# Shaping a nanobody against UPF0235 protein GQ61_02030

The starting design is a 121-residue nanobody that lays its CDR3 loop along a strand of the target, UPF0235 protein GQ61_02030 from Candidatus Nucleicultrix amoebiphila. All structures and binding effects described here are computed predictions, and none has been measured.

Target sequence: MKTTKGYKLFIRLTPRSSKDKMGEIIMDREQSYIKIYVRALPEDNKANQALISFLSKTLKVPKSNIDIITGHTSRFKVLEIQGEIKNNLALFNR

Starting nanobody: QVQLVESGGGLVQAGGSLRLSCAASGFTSSINRMAWYRQAPGKEREWVAAIDNAGSETRYADSVKGRFTISRDNAKNTVYLQMNSLKPEDTAVYYCNVKTEITAGLYASYWGQGTQVTVSA

This is the structural model for those sequences.
């Protein structure tokens, strides 16, 4: 029997930022979110595409392995990432 | 190495019962959440039930409330799904899912291979 591994990521997206970057961890309603900033405008499609591109580049994971599963129109998003994250996970520590 | 082993699936007549088990092994950190999902032919995988690490908070999809009960045995790292009053529409492959916290906001998510449940009219 083969067990498969993925990742679930809770983020709070801030569009219209001066650069794309990973920010601090915040708490909202007893759930931790990682803040992520993107330059893209807040229109959901543009900001969501920029988020996926940023995570793909930062974590060295194909864009096709990154799915927004909740919060398409919200700053508070849950993503699934398939496969193994090859970049250093310490990028999430501040 | 992490392993999730589902068991307890099978063929049952409508109105019958089955109990699914998922034994989790090889985890070096505490399991945050254990859940059951299912995927019927031609449909997307859907969430069925979940139980948190404390074991006291359970949640169910509306379609199974009152018929299914999730429970866990922390000593065995095993989650159970008691399925009563089964209907043909409950026919699906049932998948065990386990999450462990890597850091705040990021979780590793593990999936078993699934166990078939078939409910005949």
């Amino acid at each position: 029997m083969k067990t498969t591994k993925g990742y679930k990521l809770f983020i709070r997206l801030t569009p219209r930022s001066s650069k794309d970057k990973m920010g601090e961890i915040i708490m909202d309603r007893e759930q931790s979110y990682i803040k992520i900033y993107v330059r893209a405008l807040p229109e959901d499609n543009k900001a969501n595409q920029a988020l996926i591109s940023f995570l793909s580049k930062t974590l060295k994971v194909p864009k096709s392995n990154i799915d927004i599963i909740t919060g398409h129109t919200s700053r508070f998003k849950v993503l699934e990432i398939q496969g193994e994250i090859k970049n250093n996970l310490a990028l999430f520590n501040r | 190495q992490v392993q999730l082993v589902e068991s307890g699936g099978g063929l049952v007549q409508a109105g019958g019962s089955l109990r699914l088990s998922c034994a989790a092994s090889g985890f070096t950190s505490s399991i945050n959440r254990m859940a059951w999902y299912r995927q019927a032919p031609g449909k997307e995988r859907e969430w069925v039930a979940a139980i948190d690490n404390a074991g006291s908070e359970t949640r169910y999809a509306d379609s199974v409330k009152g018929r299914f009960t999730i429970s866990r045995d922390n000593a065995k790292n095993t989650v159970y799904l008691q399925m009563n009053s089964l209907k043909p529409e409950d026919t699906a492959v049932y998948y065990c899912n386990v999450k462990t916290e890597i850091t705040a906001g990021l979780y590793a998510s593990y999936w078993g291979q699934g166990t078939q449940v078939t409910v005949s009219a």

Numbering is sequential along each chain, with no antibody scheme applied, and mutations are always in the binder.

Binder residues G105, Y107, S109 and framework W111 form backbone hydrogen bonds with target F10, K8, G6 and T4, respectively, much as neighboring strands pair in a sheet. Binder I102, T103 and L106 reach toward the target's helical residues L89 and F92, while framework L4 and Q113 rest on the target's N-terminus.

## The CDR3 strand and the turn before it

Step 1 makes L106->V, shortening a leucine that lies against target Y7, L9 and F92. The variant is a poorer predicted binder than the start. Valine keeps L9 and F92 but loses Y7, suggesting that it is too short to fill this hydrophobic site.

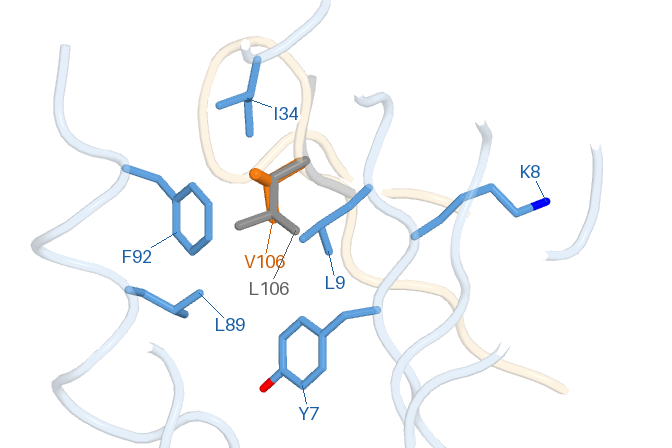
L106->V near target Y7, L9 and F92, with the old side chain gray, the new one orange and target residues blue. Throughout, dashed lines are the polar contacts of just the one model drawn; the text counts only contacts that most of the models share.

Step 2 pairs G105->S, at the backbone link to target F10, with Y110->F, whose ring rests on target T3 and K5. Predicted affinity is about the same, and neither mutation is kept. Serine adds packing on target Y33 and I34, while binder A104 trades target I25 for a hydrogen bond to Q31. Phenylalanine retains the tyrosine's contacts, so the hydroxyl looks dispensable.

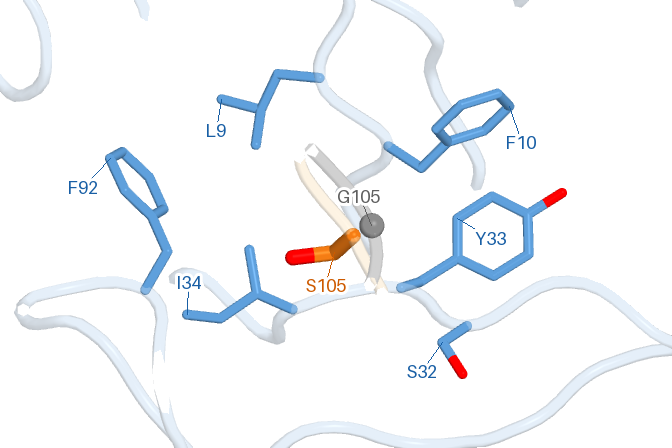
G105->S beside target F10, Y33 and I34.

Step 3 combines K99->R, G105->M, L106->G and Y107->L. The original lysine sits against the like charge of target K8, the glycine pairs with F10, the leucine fills the hydrophobic site, and the tyrosine contacts K8, F10 and Q31. This variant scores far below the start and has no reliable pose. Removing the leucine side chain is a plausible cause, though no mutation can be singled out.

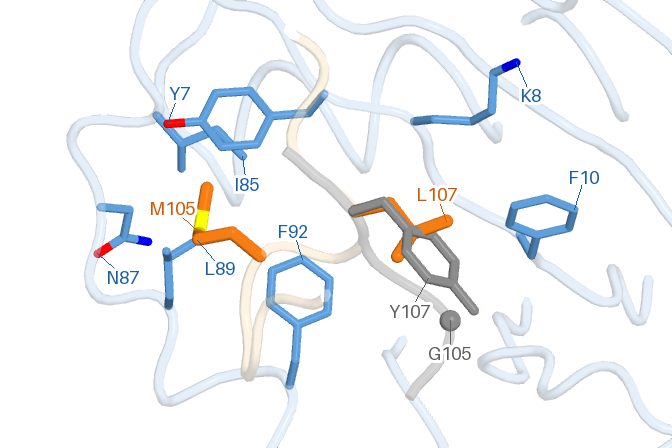
G105->M and Y107->L laid onto the earlier design's pose, near target K8, F10 and F92.

Step 4 tests L106->N, again at the contact with target Y7, L9 and F92. Predicted affinity is far lower, and the model cannot place the binder with confidence. Asparagine is close to leucine in size, so the likely trouble is burying a polar amide among hydrophobic side chains.

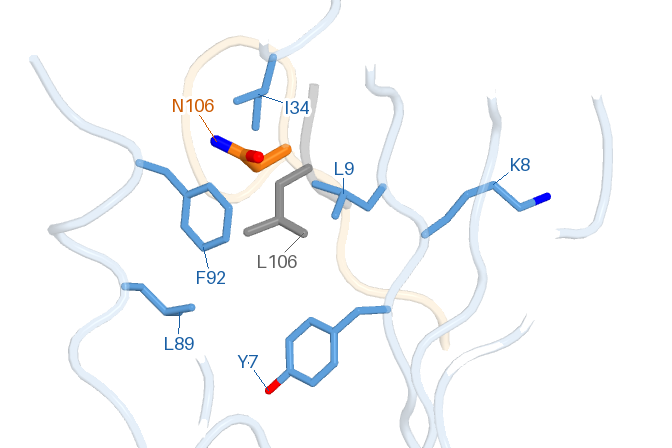
L106->N laid onto the earlier design's pose, among target Y7, L9 and F92.

In step 5, A104->P replaces an alanine that touches target I25. The result is a better predicted binder and becomes the best design so far. Proline touches the same residue, so contacts do not explain the gain. Its ring restricts the backbone and may hold the loop in a shape suited to binding.

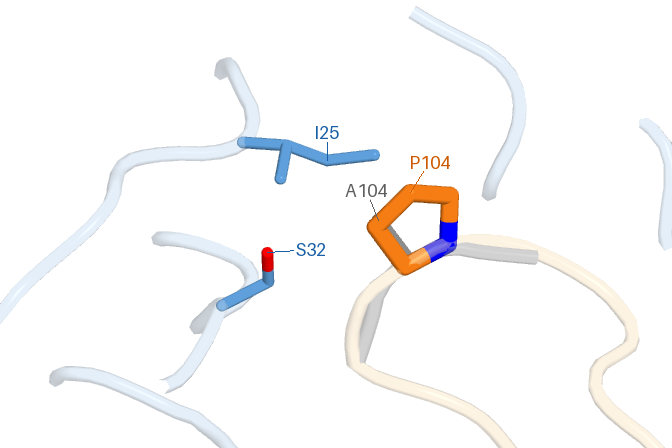
A104->P near target I25 and S32.

Step 6 makes I102->H, L106->V, Y107->E and A108->Q. The isoleucine and leucine both lean on target Y7, the tyrosine covers F10, and the alanine only grazes K5 through Y7. The variant scores far below the best design so far, with no dependable pose. Valine was already unfavorable alone, and polar replacements around it may strip away more hydrophobic contact.

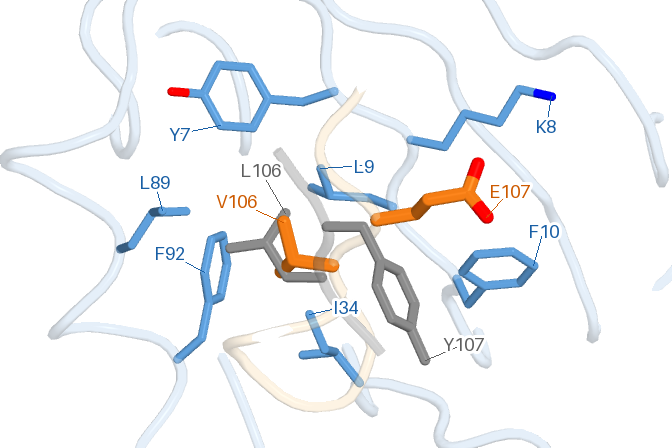
L106->V and Y107->E near target Y7, L9, F10 and F92.

## Along the target's N-terminal strand

Step 7 reverses a charge with K99->E, where the binder's lysine lies against target K8. Predicted affinity is essentially unchanged, and the mutation is set aside. Glutamate forms a salt bridge with K8, but binder T103 and L106 lose their hold on target F92 and Y7, respectively, and binder E57 comes near the like charge of target E30. These shifts may offset the new attraction.

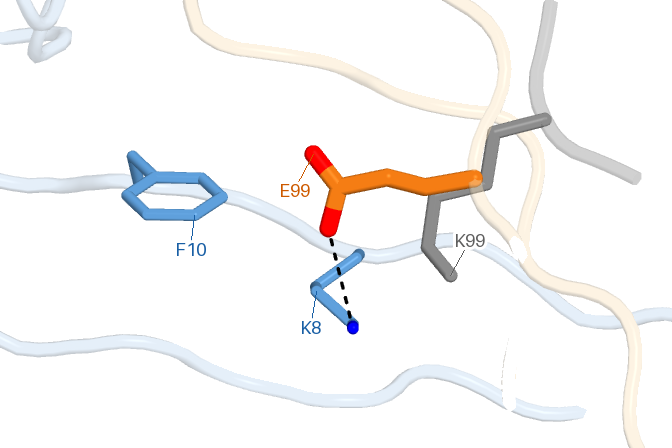
K99->E beside target K8 and F10.

Step 8 brings together L106->E, in the site lined by target Y7, L9 and F92, and S109->K, at the backbone link to target G6. This is a far poorer predicted binder, and its placement is uncertain. Burying a carboxylate would be costly, and lysine adds positive charge near target K5 and K8. Either could be responsible.

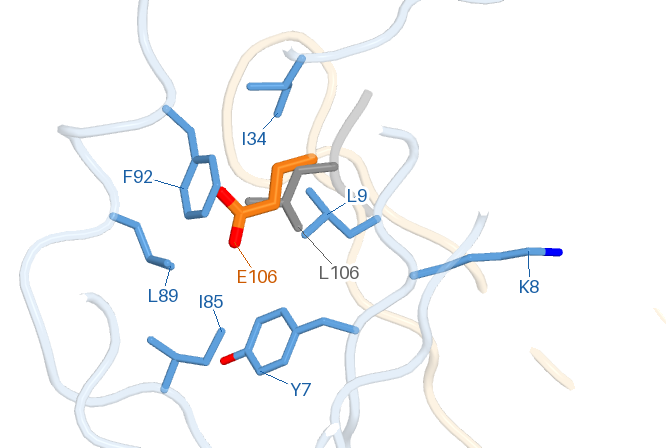
L106->E laid onto the earlier design's pose, among target Y7, L9 and F92.

Step 9 makes L106->H, Y107->D, A108->R and Y110->S. The leucine lies on target Y7, L9 and F92, the tyrosines on F10 and on T3 and K5, and the alanine makes little contact. Predicted affinity falls far below that of the best design so far, and no trustworthy pose emerges. Keeping a backbone able to pair is apparently insufficient when so much side-chain packing changes.

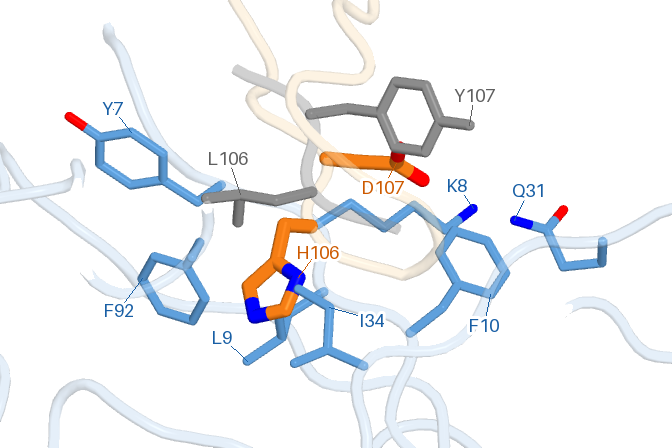
L106->H and Y107->D laid onto the earlier design's pose, near target L9, F10 and F92.

Step 10 introduces A108->D at the alanine that brushes target K5, G6 and Y7. It scores far below the best design so far. Yet aspartate forms a salt bridge with K5, and binder Y107 regains a hydrogen bond to target Q31. Binder L106 loses target Y7, but that also happens in step 7 without a net penalty, so the contacts leave this drop unexplained.

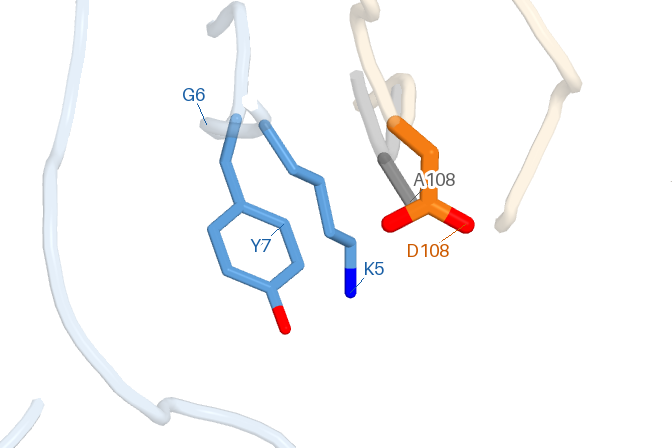
A108->D alongside target K5, G6 and Y7.

Step 11 combines I102->K, T103->P, S109->D and Y110->W, replacing residues that contact, in turn, target Y7, F92, G6, and T3 with K5. The variant is a much poorer predicted binder, without a credible pose. Lost hydrophobic packing or a loop strained by consecutive prolines could contribute, but the effects cannot be separated.

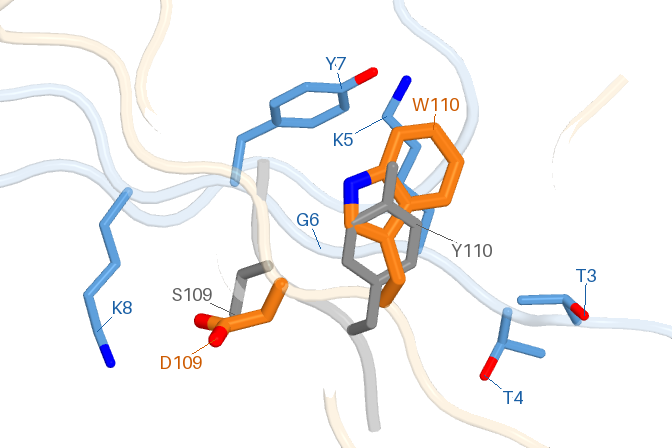
S109->D and Y110->W along target T3 through K8.

Step 12 makes Y110->L, exchanging the ring that lies on target T3 and K5 for a branched side chain. Predicted affinity is far lower, and the binder has no well-defined position. Since phenylalanine is tolerated in step 2, a flat ring seems to matter here more than hydrophobicity alone.

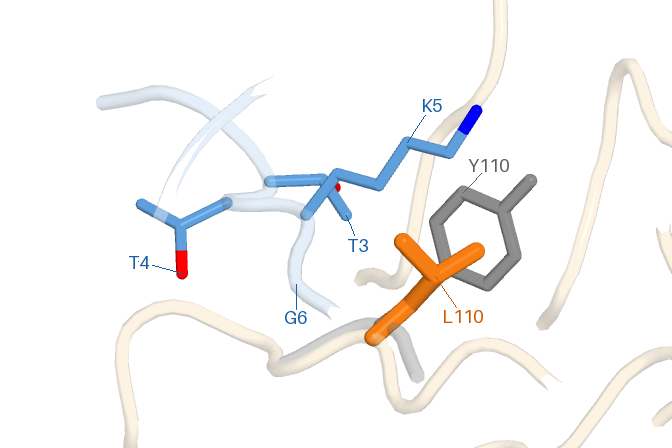
Y110->L laid onto the earlier design's pose, near target T3 and K5.

Step 13 joins K99->E and A108->D, replacing the lysine beside target K8 and the alanine near target K5. The pair scores above the best design so far and takes its place. Both salt bridges form, and binder R33, Y37 and E44 gain hydrogen bonds to target Q31, K8 and H72, respectively. Neither mutation helps alone, so the benefit belongs to the combination. Perhaps the strand seats well only when both target lysines have partners.

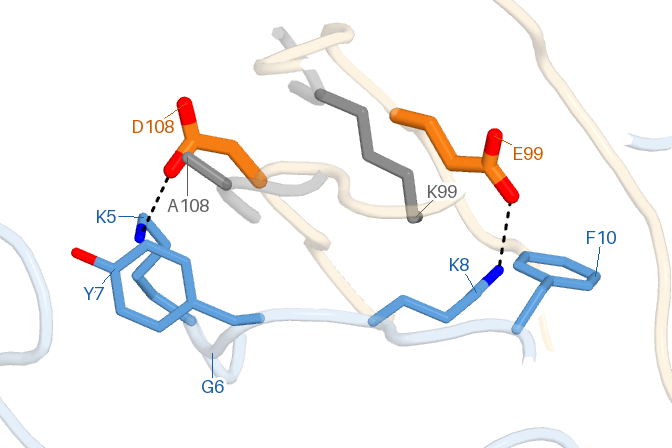
A108->D and K99->E near target K5 and K8.

## The CDR3 turn and neighboring contacts

Step 14 makes I102->L, T103->R, G105->A and Y107->W. Beforehand, the isoleucine touches target Y7 and L89, the threonine skims F92, the glycine pairs with F10, and the tyrosine contacts K8, F10 and Q31. Predicted affinity is higher, and all four are carried forward.

Leucine keeps the isoleucine's contacts, while arginine lies along target L89 and F92 and hydrogen-bonds to N93. Alanine adds packing on target Y33 and I34, and tryptophan covers F10 and Q31. Fuller packing with intact backbone pairing probably explains the gain, though no single mutation can take the credit.

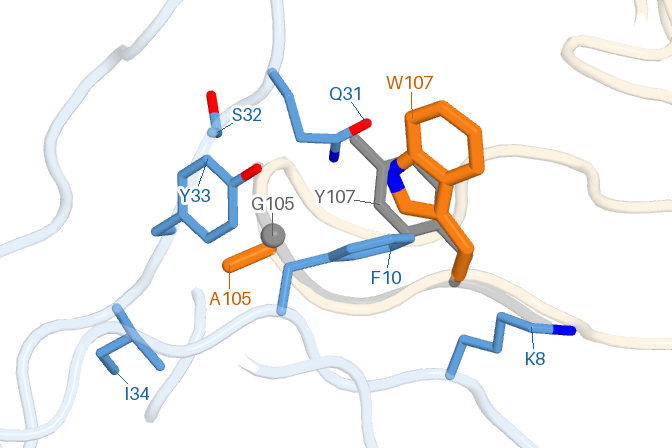
Y107->W and G105->A near target F10, Q31, Y33 and I34.

In step 15, A105->Q enlarges the residue that pairs with target F10 and touches Y33 and I34. The variant is a poorer predicted binder than the best design so far. Glutamine reaches target I25, S32 and F92 as well, but binder R33 loses target Q31 and binder R103 loses L89. The longer side chain may crowd the site and displace useful contacts.

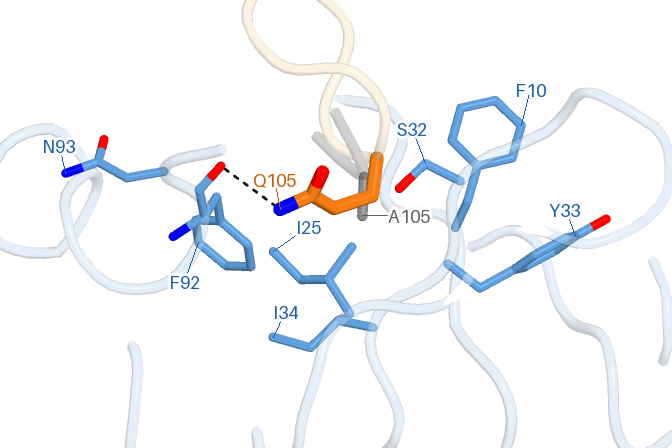
A105->Q among target I25, Y33, I34 and F92.

Step 16, D108->L, replaces the aspartate that forms a salt bridge with target K5. Predicted affinity is lower. Leucine packs on target Y7 instead, and binder S109 loses a hydrogen bond to target K8. With binder E99 present, charge pairing appears to be worth more here than added hydrophobic contact.

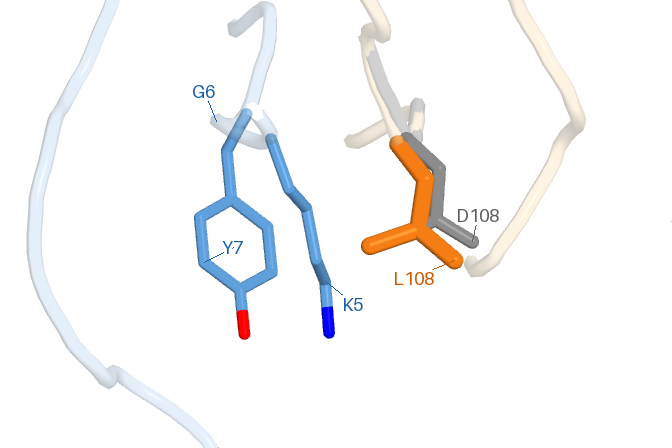
D108->L beside target K5, G6 and Y7.

Step 17 couples R33->F in CDR1 with E99->S. The arginine hydrogen-bonds to target Q31, and the glutamate pairs with target K8. This variant scores far below the best design so far. The pose shifts, phenylalanine finds no lasting partner, and serine offers K8 a hydrogen bond in place of the salt bridge. Binder L106 also loses target L9 and I85, suggesting that the polar contacts help position the hydrophobic ones.

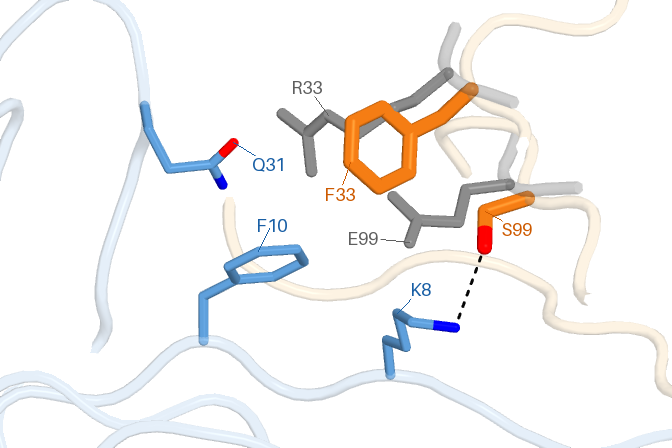
E99->S and R33->F near target K8, F10 and Q31.

Step 18 makes E57->H in CDR2, where the binder's glutamate sits near the like charge of target E30. The result is a far poorer predicted binder. Histidine makes no consistent target contact, and binder S109 loses its hydrogen bond to target K8. Removing a repulsion would ordinarily help, and these changes do not account for so large a drop.

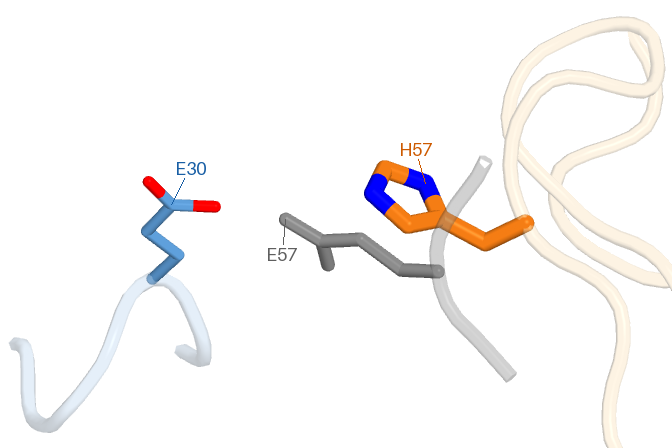
E57->H near target E30.

Step 19 combines N97->S, at a hydrogen bond to target K8, with P104->F, at a contact with target R94. Predicted affinity is far lower than for the best design so far. Serine keeps the hydrogen bond and phenylalanine adds target I25 and S32, while binder S109 rearranges its contacts. Losing proline's rigidity would fit step 5, but the serine may share the blame.

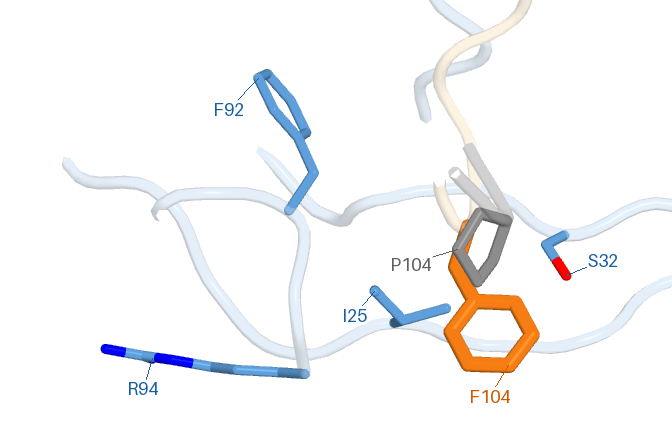
P104->F near target I25, S32 and R94.

## The whole interface

The best design overall comes from step 14 and carries K99->E, I102->L, T103->R, A104->P, G105->A, Y107->W and A108->D. It is a far better predicted binder than the start, and its interface is modelled with confidence.

Final nanobody: QVQLVESGGGLVQAGGSLRLSCAASGFTSSINRMAWYRQAPGKEREWVAAIDNAGSETRYADSVKGRFTISRDNAKNTVYLQMNSLKPEDTAVYYCNVETELRPALWDSYWGQGTQVTVSA

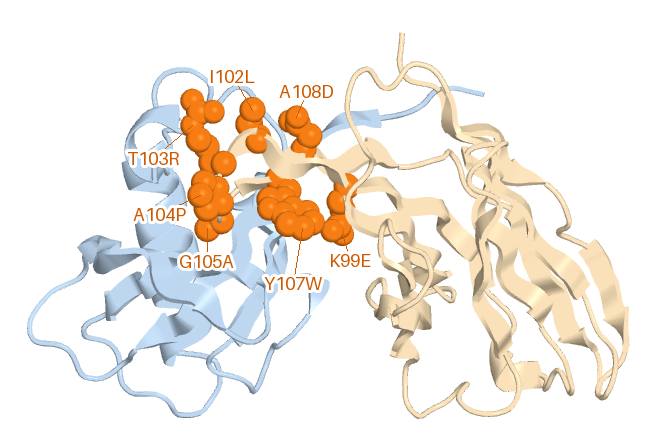
The whole final complex, with the target pale blue, the binder pale orange and side chains that differ from the start as orange spheres.

The predictions favor a binder that pairs its backbone with target T4 through F10 and supports that pairing with well-fitted side chains. Binder position 106 wants leucine against target L9 and F92, and 110 wants a tyrosine or phenylalanine ring over target T3 and K5. Acids at binder 99 and 108 are favored together, facing target K8 and K5.

At the binder's turn, the predictions favor proline at 104 and a small residue at 105. Leucine at 102, arginine at 103, alanine at 105 and tryptophan at 107 are supported as a group, covering the target's helix and the surface around F10. Binder R33, N97 and E57 are best retained, although the evidence for the first two comes from paired mutations and the role of E57 is unexplained.

The predictions argue against shorter or polar residues at binder 106, a long side chain at 105, loss of the ring at 110, and aspartate at 108 while lysine remains at 99.